Designing a nanobody against ThiS

The target was the thiamine biosynthesis protein ThiS from Desulfovibrionaceae: MTEYTPPTITVRIQPEEQVVTMPRVKTVLQLLKKLEIRPGTALVARNGELLTPDREVLPNDELLVRKVTSSG

The starting nanobody, numbered sequentially along its chain, was: QVQLVESGGGSVQAGGSLRLSCAASGSTSGIRMRGWFRQAPGKEREGVAALNIRDGIEYYANSVKGRFTVSLDNAKNTVYLQMNSLKPEDTALYYCAASHSSLGDVSSAEKYDYWGQGTQVTVSA

The two are predicted to dock like this:
Amino acid sequence: MTEYTPPTITVRIQPEEQVVTMPRVKTVLQLLKKLEIRPGTALVARNGELLTPDREVLPNDELLVRKVTSSG
Amino acid sequence: QVQLVESGGGSVQAGGSLRLSCAASGSTSGIRMRGWFRQAPGKEREGVAALNIRDGIEYYANSVKGRFTVSLDNAKNTVYLQMNSLKPEDTALYYCAASHSSLGDVSSAEKYDYWGQGTQVTVSA
């Protein structure tokens, strides 16, 4: 019996060097909200291409989130 | 108010697997994060994995990526850490922890409100 599993995404977060696995969200803005990262304080990239907050997050995406302000 | 009890530790050869369990009891309805930390002799405690139990977001230290998986059994109020492809470097005392806050970080031990007593994992070459 085959069960459908909703897609996930993988996010590498810098500078903390953490790996996050989460259910897919629709947009980069929603991604940042779920990770509790204030928009405007991080850069998001897919394969080296910077993504604006309105860009779509794809099923099984592997994204990089680089925080531009160090946190303590 | 919240008690955490780990189990499932033990000894295994390198390449093996273990599953740790963390049962929670008490006033658990406000808990947002369940996490796993470890401490090897002579080293500082480090975060291993964490789960935001409201959103299903899983956080992992880079060193365990692809080998460890955190999960929750809501009915048993129990969080698991499935550890595969174990290495001698994974040998440590493993602690579970819980927090009322959503944490965007697996490494912030000081933000966890409740801690278990720990369970030993030993991986021999």

All structures and binding outcomes described here came from computational prediction, and none was measured.

The first candidate, I57L, was strongly disfavored by the calculation. In CDR2 of the binder, I57 had rested against the target's M22 and K34. Leucine is equally hydrophobic but branches farther from the backbone, and it yielded no reliable complex, suggesting that shape mattered here.

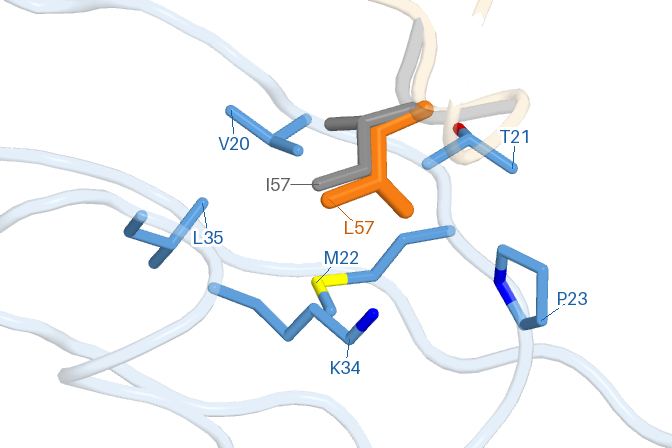
I57L is overlaid on the parent pose near target M22 and K34, with the old side chain gray, the new one orange and target residues blue. Only one of the repeated predictions is pictured each time, with dashes for its possible hydrogen bonds; the discussion ignores those that don't recur across predictions.

With I57K, predicted affinity decreased sharply, and the binder could not be placed with confidence. A positive charge beside the target's M22 and K34 was probably a poor match for both.

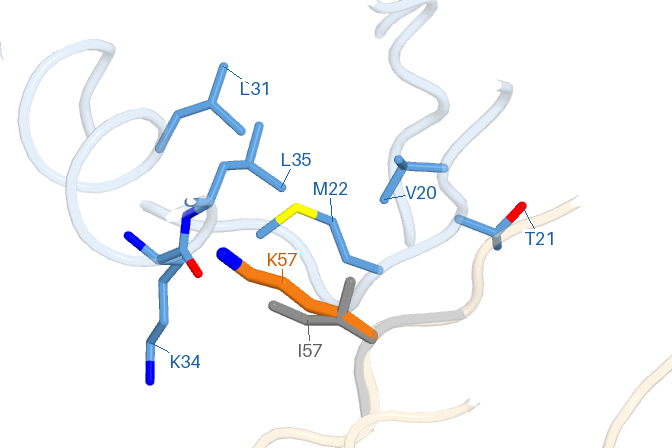
I57K is overlaid on the parent pose near target M22, L31 and K34.

G104E, in CDR3, was expected to hurt considerably. The glycine had only grazed target Q18, and the mutant had no dependable pose. Glutamate may have crowded the loop while bringing a negative charge toward the target's E36.

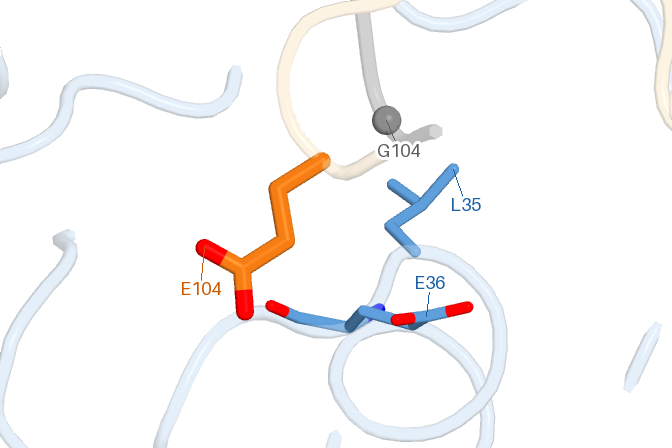
G104E is overlaid on the parent pose beside target L35 and E36.

Combining G56Q, I57V and S102I lowered predicted affinity and left the binding mode uncertain. The mutations enlarged a glycine near target T21 and P23, shortened the side chain against M22 and K34, and removed the hydroxyl that bonded to E36. Their effects could not be separated.

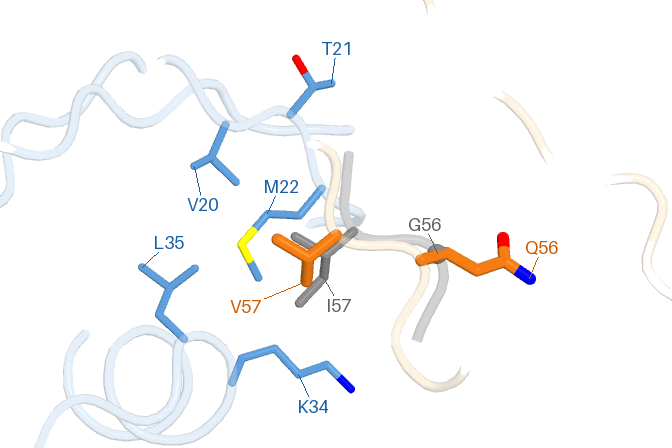
I57V and G56Q are shown near target T21, M22 and K34.

The calculation disfavored I57T, which also lacked a reliable pose. Threonine is smaller and more polar than isoleucine, so it probably covered target M22 and K34 less well. It shares isoleucine's branching next to the backbone, perhaps explaining why it cost less than leucine or lysine.

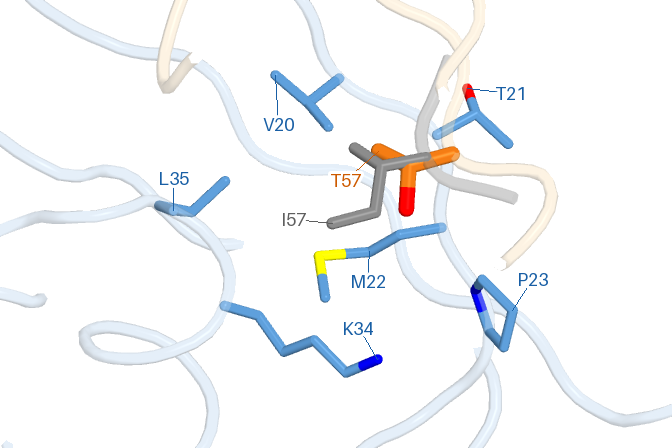
I57T is shown near target M22 and K34.

G104Y was expected to hurt. No convincing complex emerged with an aromatic ring in place of the glycine near target Q18. Together with the glutamate result, this hinted at limited room for large side chains.

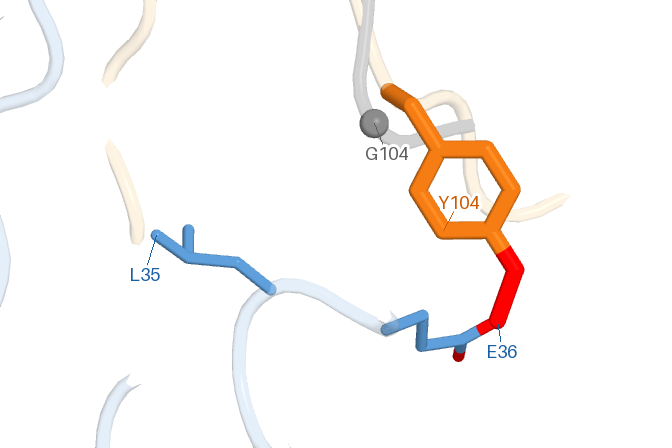
G104Y is shown beside target L35 and E36.

Predicted affinity decreased with E58N, and the pose became uncertain. The binder's E58 had paired with target T21 through a backbone hydrogen bond, which asparagine could in principle also make, so the contacts did not explain the loss.

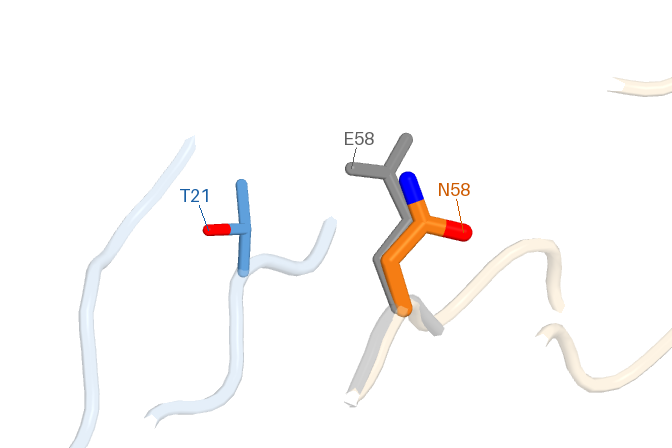
E58N is overlaid on the parent pose beside target T21.

I57A was heavily disfavored and gave no trustworthy complex. A lone methyl group presumably could not fill the space that isoleucine had occupied against the target's M22 and K34.

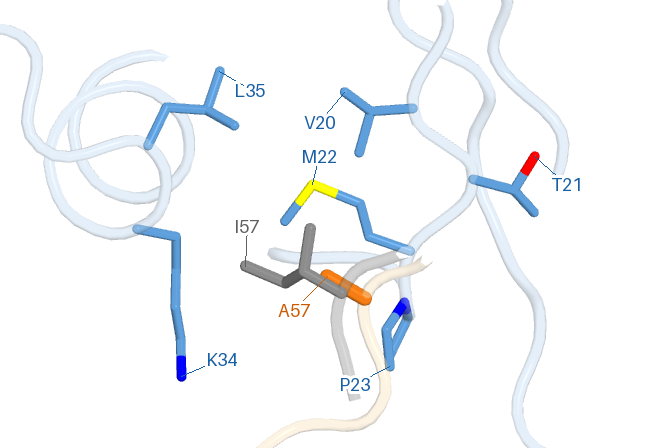
I57A is shown near target M22 and K34.

For Y59Q, in CDR2, predicted affinity fell steeply. The tyrosine ring had lain against V20 on a target strand. A flexible, polar glutamine probably covered that hydrophobic side chain poorly, and no reliable pose was found.

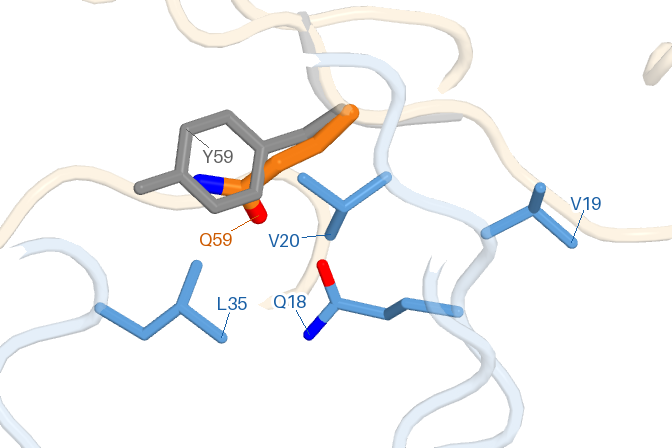
Y59Q is overlaid on the parent pose near target Q18, V20 and L35.

A candidate carrying Y59H, S102A and D105E was expected to hurt badly. It put a more polar ring at target V20, removed the hydroxyl that bonded to E36, and lengthened an acid that had bonded to Q18 while sitting close to the like-charged E16. The complex was too uncertain to implicate any one mutation.

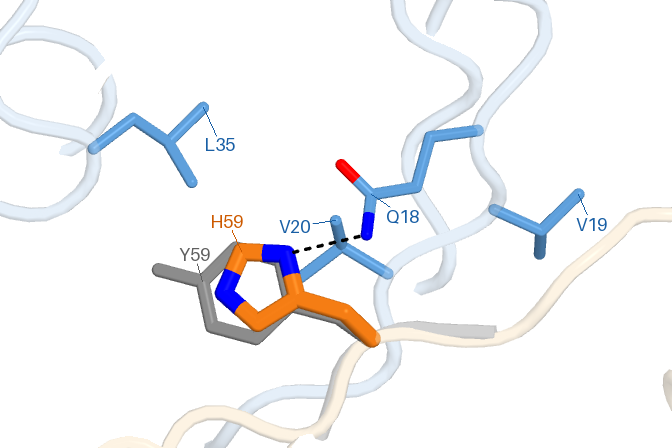
Y59H is shown near target Q18, V20 and L35.

D55E, in CDR2, was strongly favored by the calculation. Aspartate had formed a salt bridge with K34 on the target's helix, and glutamate kept it while also packing against the lysine. The extra methylene apparently gave a better reach, outweighing the loss of the hydrogen bond from binder S102 to target E36. This candidate became the parent sequence.

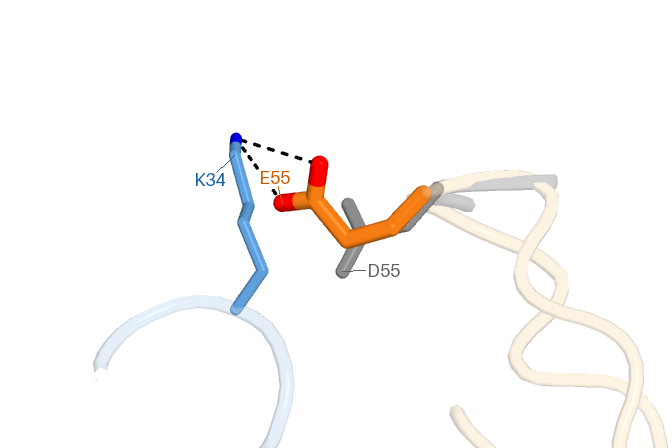
D55E is shown beside target K34.

On that background, I57T, E58N and V106G together caused a large decrease in predicted affinity, with no dependable pose. The first two had each been disfavored earlier, and the third removed the CDR3 side chain that lay against target Q18. How much each contributed was unclear.

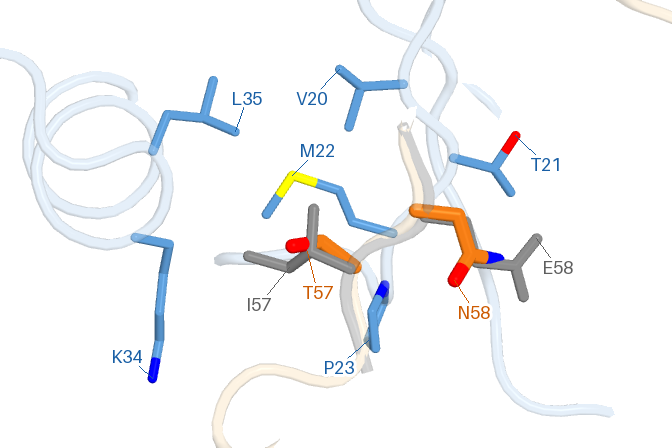
I57T and E58N are overlaid on the parent pose near target T21, M22 and K34.

G104T left predicted affinity essentially unchanged. Where glycine had brushed several target residues, threonine made a hydrogen bond to K67, but binder V106 lost both its backbone hydrogen bond and its packing with Q18. The gain and losses seemed to cancel, and the mutation was not kept.

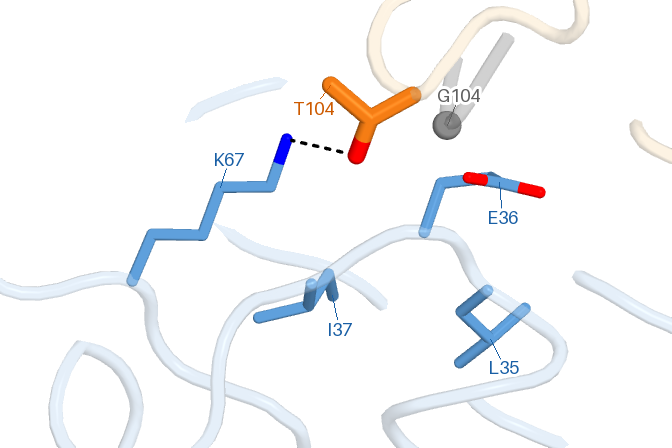
G104T is shown near target L35, E36 and K67.

The calculation disfavored Y59V. In the parent sequence, tyrosine spanned the target's V20 and L35, whereas valine touched Q18 and V20 and no longer reached L35. The backbone hydrogen bond from binder V106 to Q18 also disappeared. Hydrophobicity without the ring's size was apparently insufficient.

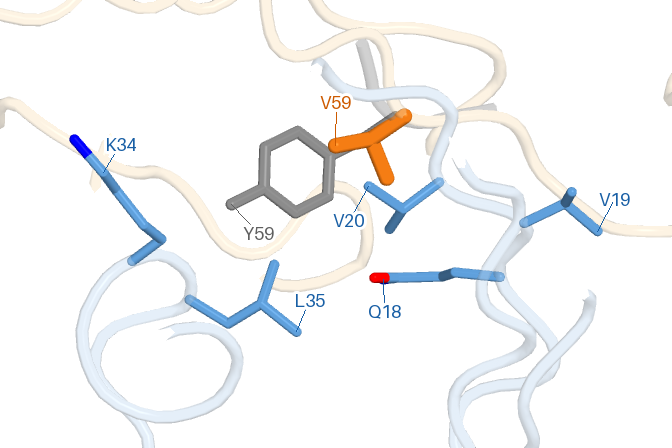
Y59V is shown near target Q18, V20 and L35.

E55Q was expected to hurt. Glutamine has nearly the shape of glutamate but no charge, and the salt bridge and packing with target K34 gave way to glancing contacts. Binder V106 again lost its backbone bond to Q18. Position 55 therefore seemed to need charge as well as length.

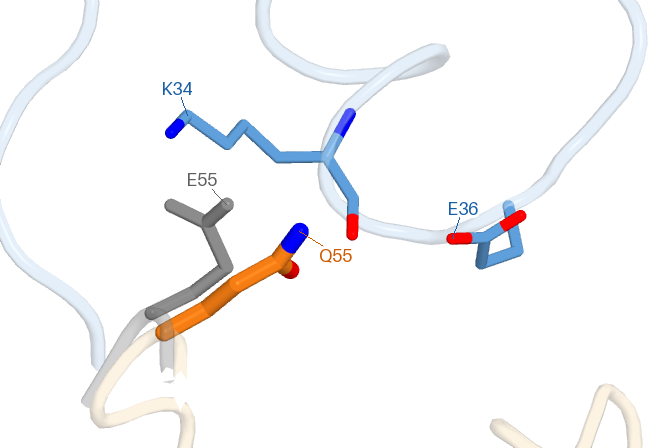
E55Q is shown near target K34 and E36.

S102T made no appreciable difference to the prediction. Serine and threonine both leaned against target E36, so the extra methyl group seemed to add little, and the serine stayed.

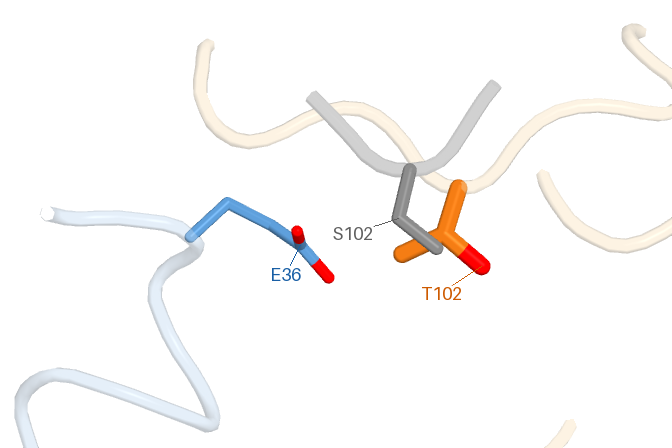
S102T is shown beside target E36.

Predicted affinity increased with S101T, although neither residue at this CDR3 position made a steady contact with the target. Nearby, binder L103 gained packing against E36, and D105 gained packing and a hydrogen bond with Q18. The branched threonine may have helped set the loop's shape. It joined E55 in the parent sequence.

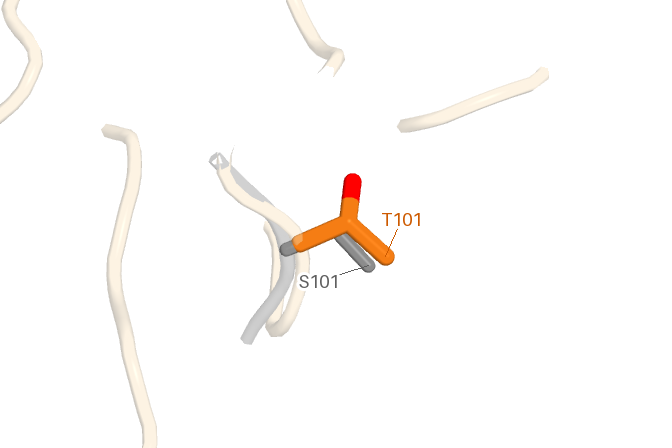
S101T is shown, with no target residue close enough to be drawn.

The combination of L103V, G104T and D105N was favored by the calculation. The binder's V103 gave up leucine's contact with target E36, while T104 packed there instead and made a backbone hydrogen bond to Q18. N105 lost aspartate's hydrogen bond and packing with Q18, but also shed the negative charge close to E16. Elsewhere, binder E58 gained packing with T21, while Y59 lost contact with L35 and S107 with E16. Relief of repulsion and a resettled loop were plausible explanations, though no single mutation could be credited, and G104T alone had been neutral on an earlier background. All three were carried forward.

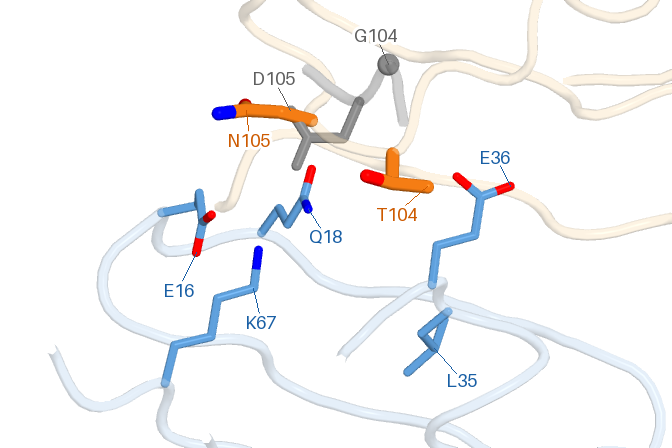
D105N and G104T are shown near target E16, Q18 and E36.

I57L, Y59S and S102D together were expected to hurt greatly, and gave no reliable complex. Leucine had already been disfavored against target M22 and K34, serine removed the ring at V20, and aspartate placed an acid where serine had bonded to the acidic E36. Any of them could have contributed, and the parent sequence was retained.

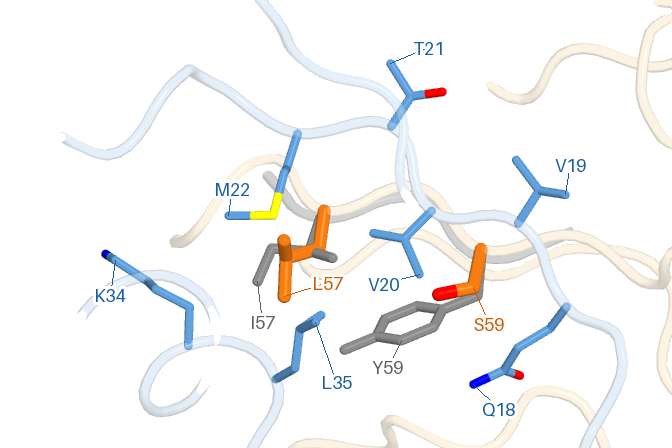
I57L and Y59S are shown near target V20, M22 and K34.

The best design carried D55E, S101T, L103V, G104T and D105N. It had a confidently modelled interface and was strongly favored over the starting nanobody.

Its sequence was: QVQLVESGGGSVQAGGSLRLSCAASGSTSGIRMRGWFRQAPGKEREGVAALNIREGIEYYANSVKGRFTVSLDNAKNTVYLQMNSLKPEDTALYYCAASHTSVTNVSSAEKYDYWGQGTQVTVSA

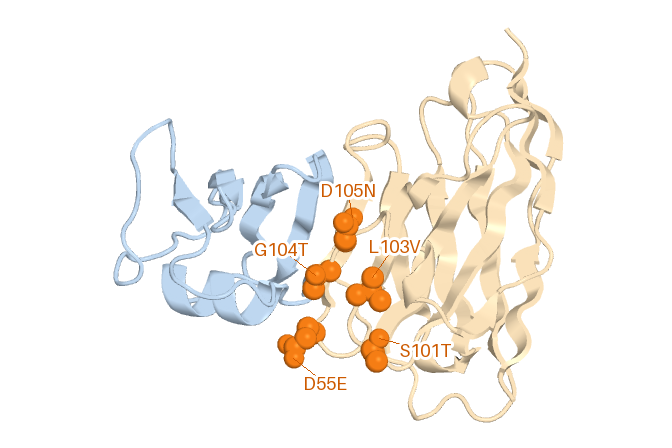
The final complex is shown with the target pale blue, the binder pale orange and the side chains that differ from the start as orange spheres.

Overall, the predictions favored a binder that ran along the target's E17 to M22 strand and reached across to K34 and E36. Binder E58, Y60 and N62 paired backbone to backbone with target T21, V19 and E17, while the binder's K65 lay against V19. Among the side chains, the calculation preferred a long acid at binder position 55 for K34, isoleucine at 57 against M22 and K34, and tyrosine at 59 over V20.

In CDR3, the favored arrangement had threonine at 101, apparently supporting the loop, and a small hydroxyl side chain at 102 beside target E36. T104 and V106 made backbone hydrogen bonds to Q18, and a neutral residue at 105, adopted together with V103 and T104, faced the acidic E16. The predictions argued against replacing I57 even conservatively, shrinking Y59, neutralizing E55, exchanging E58 for asparagine, or putting a bulky or acidic side chain at 104.